# Substitutions on a nanobody against a peroxiredoxin

Target, peroxiredoxin from Prevotellaceae: MNKNILWMLAAILSYSFAMTACGGCSAIDDETNGDEVIEADSLVVGDQLPEFEVTMNDGSVVRTADLLGQPSVVVLFSVDCMDCRHQLPEIQRLWNMNQADSLIQGQRIPIVLIARECTKEDIEPFWKFSEFTMPYSPQPNRRVYSLFAPRVIPRIYISDAQGIIRYMHVDIAMPTAETIVNEIKELKQ

Starting nanobody, numbered sequentially along the chain: QVQLQESGGGLVQPGGSLRLSCIASGRTSGINSVGWFRQVPGKERTFVSGIRWRDGSTYYVNSVKGRFTISRDRAKNTVYLQMNSLKPEDTAVYYCAAKLRGDLGYYWGQGTQVTVSS

The predicted pose of the binder on its target:
């Protein structure tokens, strides 16, 4: 009876499925702690912006290349995140200043809001309730978000004209619009 | 400066109905929008539905469309949430929230418990 049962290393590519979206956004990330939340696999100050392409709620497309040549702001959020809901009004104020050309004299910069695991059907009712006018990119998964970090929102990245991250704000360190304006102005110099 | 008081929560069987009320008092003339959020223990509050105070435009998250109806009575400074075809997943504390013009945040009520159980 010759039976060779060969147990090879089975490198099983098991997919961890993200939480199933029901009618709402994927509700909760890891518990936020209130302290510095910088994970080893997250982008940090000094890193290059990752390559991405996203479709905004108005149908326009934004690519990483469109963020180069001037300072830029990337915001990662979910409408079911309490800290994001506190931060989004400040981002709206920043947006209003940018649309009025008062961020940098005579110049608008890219401000790009990218969802984590939130569809348009989940975001739009909240956007209208809150009277937000910022464009956003709905995302049914974490694929774009995961280019930046494995966990924790909100995340705000302020990058220079070469796409190098110069400032970042994560979770509990929620900046005012004025804080972000000052960071942008420092990069203009 | 605005106070909100919820009522109408309770225990109901699956497929049943409840009507929540939110009465606004204080400086209500500045109210821009009123909405409902809900919270399951151990999770954050999530948006459910909202109504624009002035023109009555309504907004619903997908999970409640066709089952929940938000309405307002401006004369009574009251917002209602009619909840039909209730499911166990609708079990939560429901909070009324008001957004005033010019404010960055929300004014919150105290919450009312809704329990959908056999």
């Amino acid at each position: 009876m010759n039976k060779n049962i060969l147990w090879m290393l089975a490198a099983i590519l098991s997919y961890s499925f993200a939480m199933t979206a029901c009618g709402g956004c994927s509700a909760i990330d890891d518990e936020t702690n209130g302290d510095e939340v910088i994970e080893a696999d997250s982008l940090v100050v000094g890193d290059q912006l990752p390559e991405f392409e996203v479709t905004m709620n108005d149908g326009s497309v934004v690519r990483t290349a469109d963020l180069l040549g001037q300072p830029s702001v990337v915001v990662l959020f979910s409408v079911d995140c309490m800290d994001c809901r506190h931060q989004l009004p400040e981002i709206q104020r920043l947006w209003n200043m940018n649309q009025a050309d008062s961020l940098i004299q005579g110049q608008r910069i890219p401000i790009v809001l990218i969802a984590r695991e939130c569809t348009k059907e989940d975001i739009e009712p909240f956007w209208k309730f809150s009277e937000f006018t910022m464009p956003y990119s709905p995302q049914p998964n974490r694929r774009v978000y995961s280019l930046f970090a494995p966990r924790v929102i909100p995340r705000i990245y302020i990058s220079d004209a070469q796409g190098i991250i110069r400032y970042m704000h994560v979770d509990i360190a929620m900046p005012t619009a004025e804080t972000i304006v000052n960071e942008i102005k420092e990069l203009k110099q | 400066q605005v106070q909100l008081q919820e009522s109408g929560g309770g225990l109901v069987q699956p497929g049943g109905s409840l009507r929540l009320s939110c009465i606004a008092s204080g400086r209500t003339s500045g109210i821009n929008s009123v909405g409902w959020f809900r919270q399951v223990p151990g999770k954050e509050r999530t948006f459910v539905s909202g109504i624009r105070w002035r023109d009555g435009s309504t907004y619903y998250v997908n999970s409640v469309k066709g089952r929940f109806t938000i309405s307002r009575d401006r004369a009574k400074n009251t917002v209602y949430l009619q909840m039909n075809s209730l499911k166990p997943e609708d079990t939560a504390v429901y909070y009324c929230a008001a957004k005033l013009r010019g404010d960055l945040g929300y004014y919150w009520g105290q919450g009312t418990q809704v329990t959908v159980s056999s």

Everything said here about binding, from contacts to outcomes, comes from computed structure predictions and not from laboratory measurement.

## N32D with Y106H

Q: What happens when N32 in CDR1 becomes aspartate and Y106 in CDR3 becomes histidine, both in the starting design?

A: The pair is strongly disfavored by the calculation, and the starting design remains the incumbent. There, N32 hydrogen-bonds to the target's E131, while Y106 packs against F129 and hydrogen-bonds to S130. The variant yields no dependable placement on the target. D32 would put a negative charge near the negative E131, which may contribute, but the two substitutions cannot be separated.

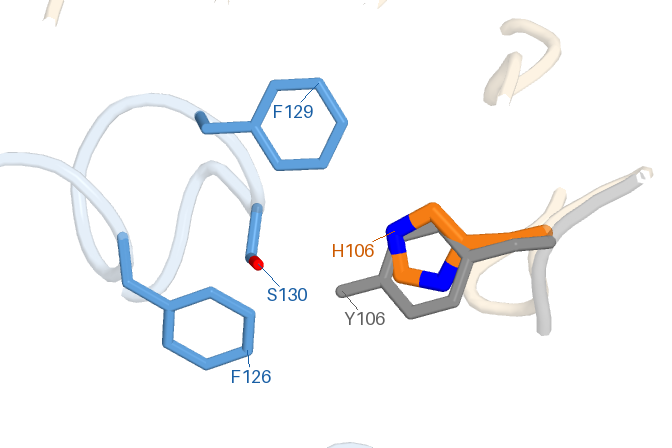
Y106H laid onto the earlier design's pose, with the old side chain in gray, the new one in orange and the target's F126, F129 and S130 in blue. Dashes in these pictures mark polar contacts in a single prediction; the text follows the consensus of the predictions, so the two can differ.

## R52F

Q: How does the incumbent respond when R52 in CDR2 becomes phenylalanine?

A: The calculation strongly disfavors R52F, so the incumbent is unchanged. R52 forms a salt bridge with the target's E131, packs against it, and hydrogen-bonds to the backbone of K128. With F52, the prediction no longer settles on a trustworthy pose. A likely reason is charge: phenylalanine is large enough to fill space but cannot pair with an acidic residue.

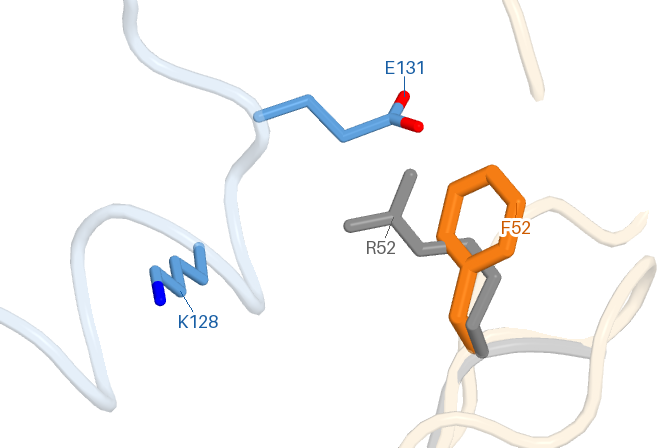
R52F laid onto the earlier design's pose, with the target's K128 and E131.

## G50Q with R52T

Q: What if two CDR2 positions change together, G50 to glutamine and R52 to threonine?

A: Strongly disfavored by the calculation, this variant is set aside and the incumbent stands. G50 makes only slight contact with the target's F129, whereas R52 holds the salt bridge to E131 and the hydrogen bond to the K128 backbone. Neither new residue can be placed with confidence. Threonine is polar but uncharged, so losing the charge pair may matter; the added bulk of Q50 could matter too, and the pair does not tell them apart.

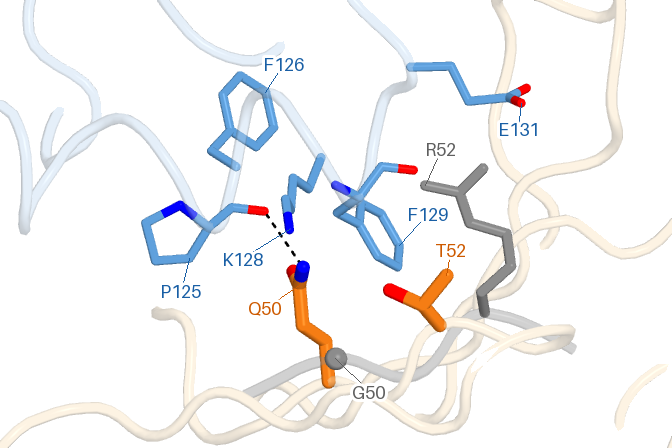
G50Q and R52T, with the target's P125, F126, K128, F129 and E131.

## L104Y

Q: What does tyrosine do in place of L104 in CDR3?

A: L104Y is favored by the calculation and becomes the new incumbent. L104 packs against the target's P89 and R93; Y104 keeps P89, gives up R93, and gains Q92 and F132. Elsewhere, S33 loses its hydrogen bond to the F129 backbone, so the gain comes in spite of a loss. The larger aromatic side chain probably suits this surface, which includes an aromatic partner in F132.

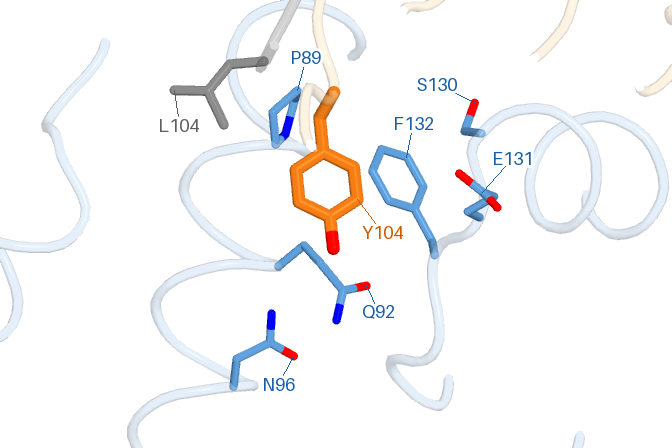
L104Y with the old binder laid onto the new pose, and the target's P89, Q92, N96, S130, E131 and F132.

## N32H

Q: With Y104 in place, how does histidine fare at CDR1 position 32?

A: The calculation comes down strongly against N32H, and the incumbent is kept. N32 hydrogen-bonds to the target's E131, and no reliable pose emerges once histidine replaces it. Histidine is also polar, so polarity alone does not rescue the position. Its larger ring may be hard to fit here, though that is an inference.

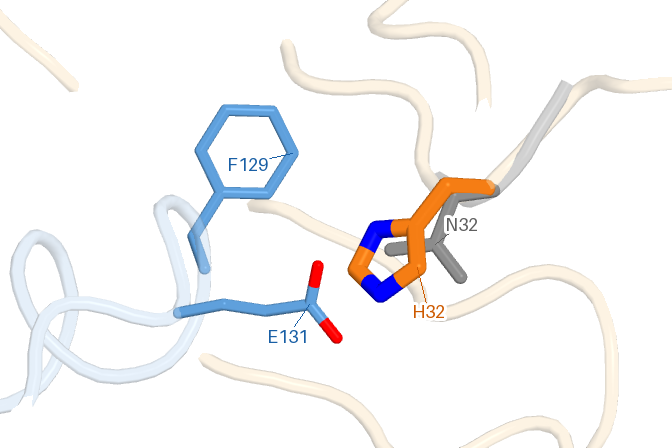
N32H laid onto the earlier design's pose, with the target's F129 and E131.

## G35P with K99E

Q: What follows from changing G35 in CDR1 to proline and K99 in CDR3 to glutamate?

A: This variant is strongly disfavored by the calculation and is not carried forward. In the incumbent, G35 lies lightly against the target's F129, while K99 packs on S130 and forms a salt bridge with E131. The predicted placement becomes unreliable. K99E reverses the charge facing E131, which plausibly turns attraction into repulsion, but G35P changes at the same time and may share the blame.

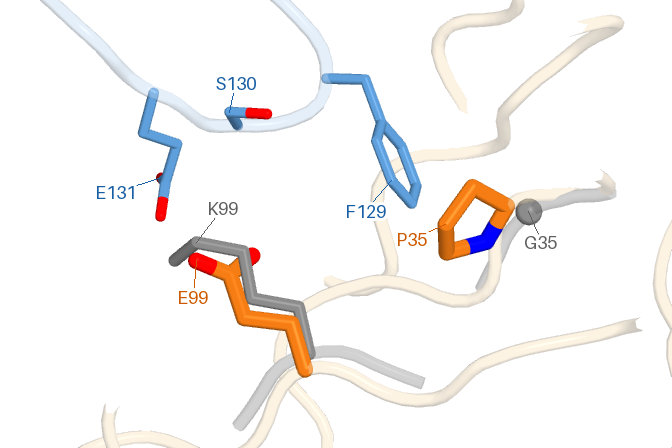
K99E and G35P laid onto the earlier design's pose, with the target's F129, S130 and E131.

## Y104E

Q: Can glutamate stand in for Y104 in CDR3?

A: Y104E is plainly disfavored by the calculation, though less severely than the variants that lose their pose, and Y104 stays in the incumbent. Y104 packs against the target's P89, Q92 and F132. E104 touches P89 and R93 instead, and the salt bridge between K99 and E131 disappears. Trading an aromatic ring for a charged chain probably costs the contact with F132, and reaching the positive R93 does not make up for it.

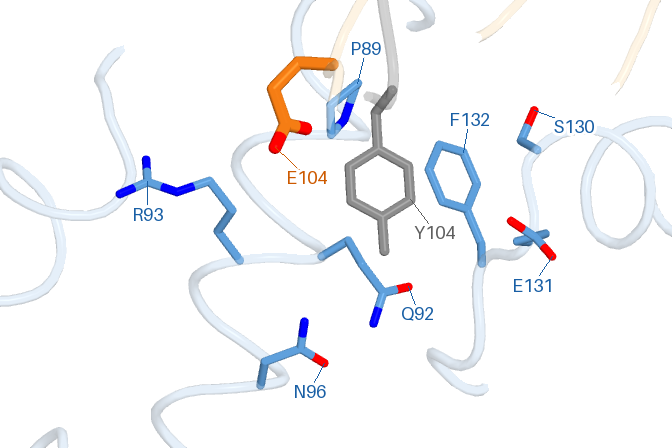
Y104E, with the target's P89, Q92, R93, N96, S130, E131 and F132.

## Y104M with Y106N

Q: What if both CDR3 tyrosines are replaced, Y104 by methionine and Y106 by asparagine?

A: Here the incumbent holds, because the calculation strongly disfavors the pair. Y104 packs on the target's P89, Q92 and F132; Y106 packs on F129 and hydrogen-bonds to S130. With both replaced, the model finds no convincing pose. The variant removes two aromatic rings at once, a plausible cause, but it cannot show which loss weighs more.

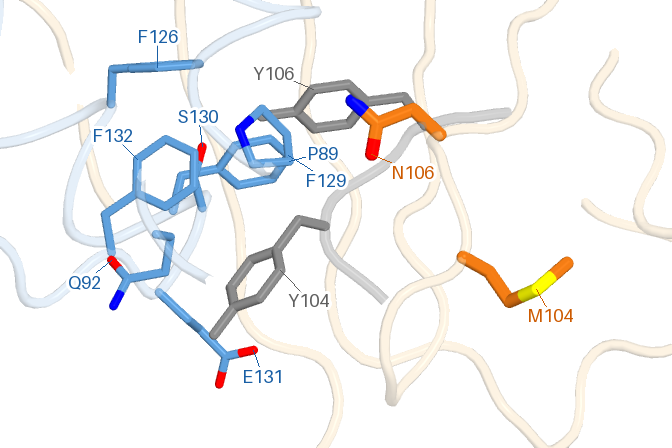
Y104M and Y106N laid onto the earlier design's pose, with the target's P89, Q92, F126, F129, S130, E131 and F132.

## V34P

Q: What is the effect of proline at V34 in CDR1?

A: V34P is strongly disfavored by the calculation, leaving the incumbent as it is. V34 has only a light contact with the target's F129, so lost contact is a poor explanation for the collapse in confidence. Proline restricts the backbone, and a disturbed CDR1 is a reasonable guess at the cause.

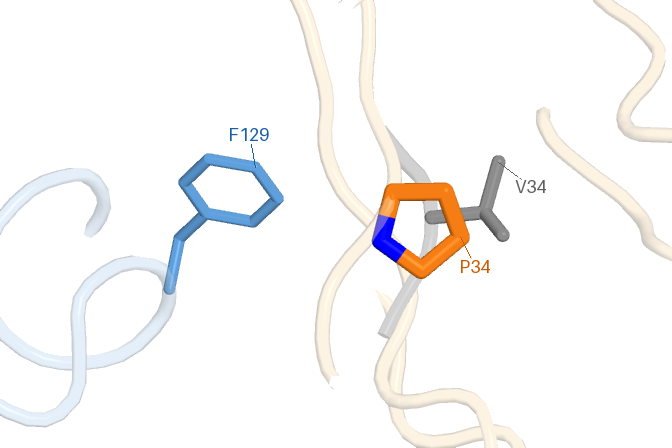
V34P, with the target's F129.

## N32A with S33T

Q: How do two neighboring CDR1 substitutions, N32 to alanine and S33 to threonine, perform together?

A: Together they are favored by the calculation, and both are carried forward in a new incumbent. N32 gives up its hydrogen bond to the target's E131, and A32 merely grazes that residue. T33 still packs on F129, as S33 does, and adds a hydrogen bond to the F129 backbone. R52 loses its hydrogen bond to the K128 backbone. Threonine keeps serine's hydroxyl and adds a little nonpolar bulk, which may help, but the gain belongs to the pair.

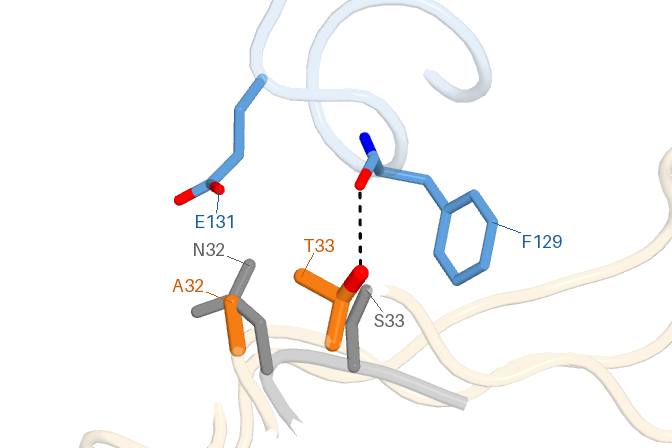
S33T and N32A, with the target's F129 and E131.

## A32T with Y106D

Q: What happens when A32 in CDR1 becomes threonine and Y106 in CDR3 becomes aspartate?

A: The calculation strongly disfavors this variant, and the incumbent keeps A32 and Y106. A32 has little contact with the target's E131, while Y106 packs on F129 and hydrogen-bonds to S130. No dependable pose survives. Aspartate lacks the aromatic ring that meets F129, so Y106D is a plausible culprit, but A32T is not cleared.

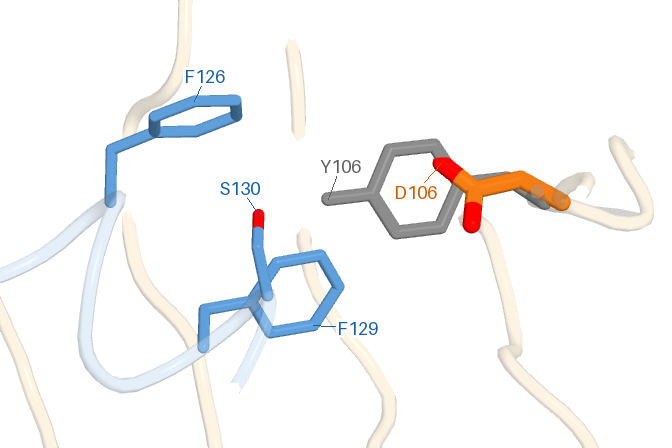
Y106D laid onto the earlier design's pose, with the target's F126, F129 and S130.

## A97M

Q: Does methionine fit at A97, at the start of CDR3?

A: A97M is strongly disfavored by the calculation, so alanine remains. A97 only brushes the target's F129, yet the longer side chain leaves the prediction without a credible pose. Crowding is the likely reason, since methionine is much larger than alanine and similarly nonpolar.

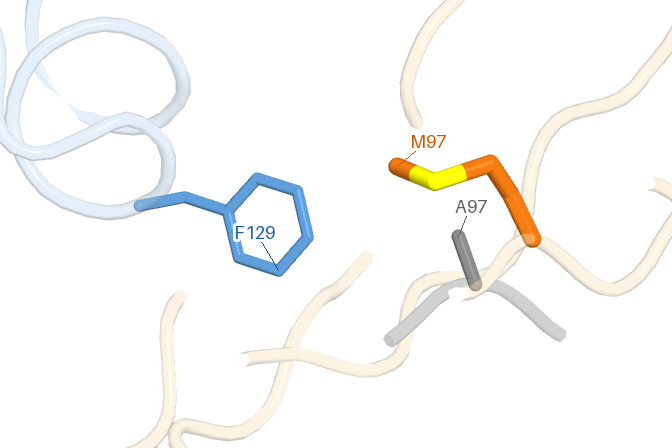
A97M, with the target's F129.

## T33R with Y104Q

Q: What comes of changing T33 in CDR1 to arginine and Y104 in CDR3 to glutamine?

A: Strong disfavor from the calculation again leaves the incumbent in place. T33 packs on the target's F129 and hydrogen-bonds to its backbone; Y104 packs on P89, Q92 and F132. Neither replacement is placed reliably. Arginine is far bulkier than threonine, and glutamine lacks tyrosine's ring, so either could be responsible.

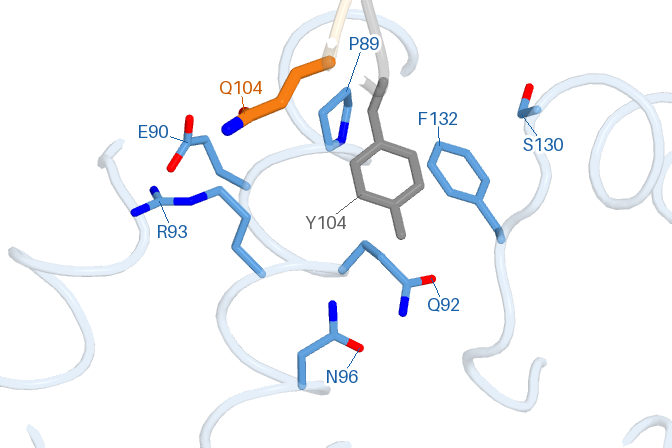
Y104Q laid onto the earlier design's pose, with the target's P89, E90, Q92, R93, N96, S130 and F132.

## G105D

Q: What does aspartate do at G105, between the two CDR3 tyrosines?

A: G105D is neither favored nor disfavored by the calculation, and the incumbent is retained. Neither G105 nor D105 makes a steady contact with the target. That fits the flat result: the new charge appears to find no firm partner.

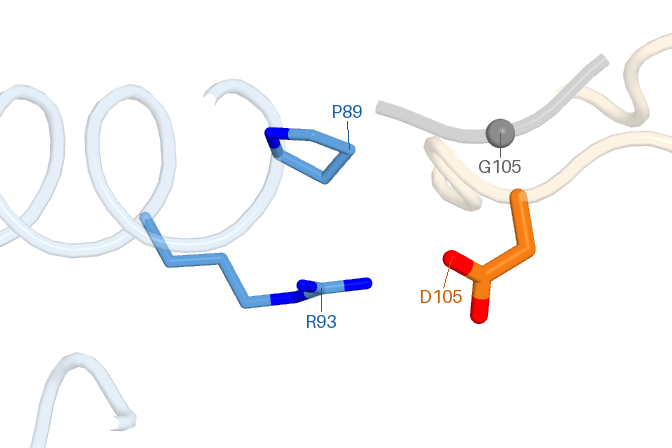
G105D, with the target's P89 and R93.

## D103S

Q: And what if D103, also in CDR3, becomes serine?

A: The calculation shows no real preference, so D103 stays. Both the old and new residues lack steady contact with the target, and removing the negative charge makes little predicted difference.

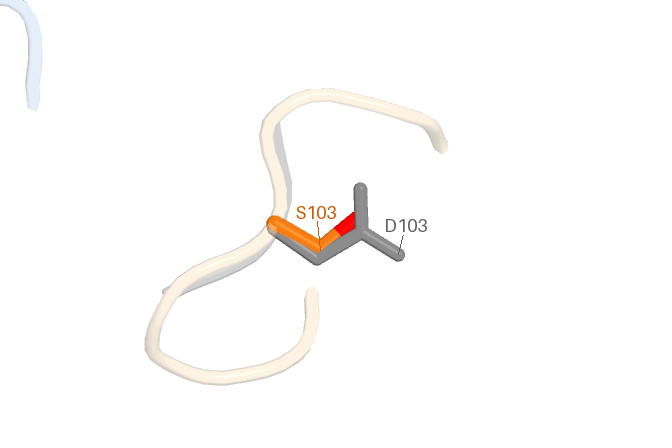
D103S, with no target residue close enough to be drawn.

## G35V with R52Y

Q: How does the incumbent take valine at G35 in CDR1 together with tyrosine at R52 in CDR2?

A: This combination is strongly disfavored by the calculation and goes no further. G35 touches the target's F129 only lightly, and in this incumbent R52 no longer has a steady target contact. The contacts therefore do not explain the loss of a confident pose. Added bulk at G35 is one possibility, but R52Y cannot be ruled out.

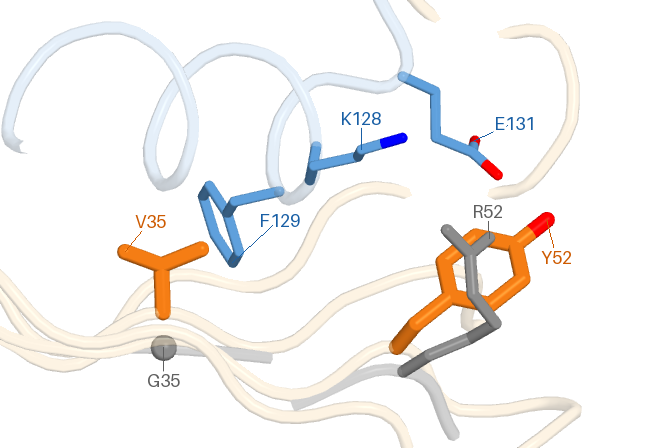
R52Y and G35V laid onto the earlier design's pose, with the target's K128, F129 and E131.

## K99R

Q: What changes when K99 in CDR3 becomes arginine?

A: K99R is rated about level with the incumbent by the calculation, so K99 is kept. Both side chains pack on the target's S130 and E131 and form a salt bridge with E131. R99 adds a hydrogen bond to the F129 backbone, without a clear predicted benefit. The shared positive charge probably explains why the two are so close.

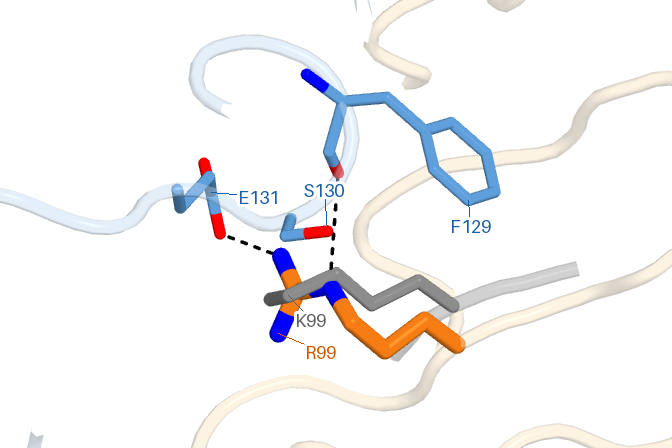
K99R, with the target's F129, S130 and E131.

## The final design

The overall best is the starting nanobody with L104Y, N32A and S33T. It is strongly favored by the calculation over the start, with a confidently predicted interface.

Final nanobody: QVQLQESGGGLVQPGGSLRLSCIASGRTSGIATVGWFRQVPGKERTFVSGIRWRDGSTYYVNSVKGRFTISRDRAKNTVYLQMNSLKPEDTAVYYCAAKLRGDYGYYWGQGTQVTVSS

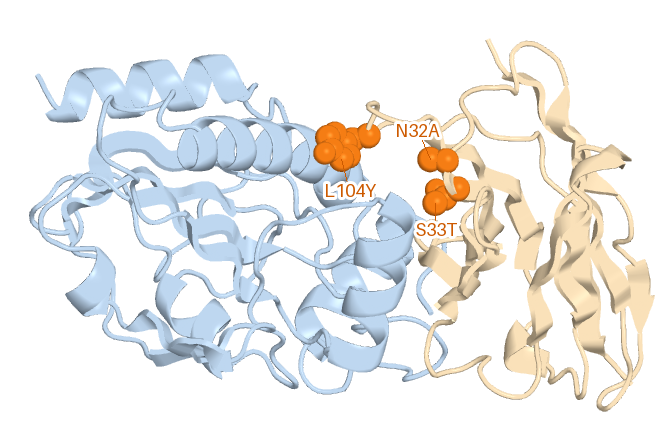
The whole final complex, with the target in pale blue, the binder in pale orange and the side chains that differ from the start as orange spheres.

## What this target wants from a binder

The predictions favor a binder that surrounds the target's F129 with aromatic and compact side chains. F37, F47, Y59 and Y106 all pack on it, and T33 adds both packing and a hydrogen bond to its backbone. Every variant that replaces Y106 fails, but always beside another substitution, so keeping this tyrosine is prudent, not proven.

At position 104, an aromatic side chain suits the surface formed by P89, Q92 and F132. Tyrosine improves on leucine, and glutamate is worse when tested alone; methionine and glutamine fail only in combinations.

Near E131, position 99 favors a positive charge: lysine and arginine perform alike, while glutamate fails alongside G35P. R52 is also best left alone, although its contacts fade in the final design and do not fully explain its importance. At position 32, small alanine is accepted with T33, and histidine alone is disfavored.

The framework contributes too. E44 packs on C81 and M82 and hydrogen-bonds to the M82 backbone, R45 uses its own backbone to hydrogen-bond to R85, and T46 packs on D80. These residues are never varied, so their importance is inferred from contacts alone.

What to avoid is proline at V34 and extra bulk at A97, each disfavored alone. Caution also extends to G35 and G50, whose substitutions are tested only in failing pairs. Positions 103 and 105 tolerate the changes tried, but offer no predicted gain.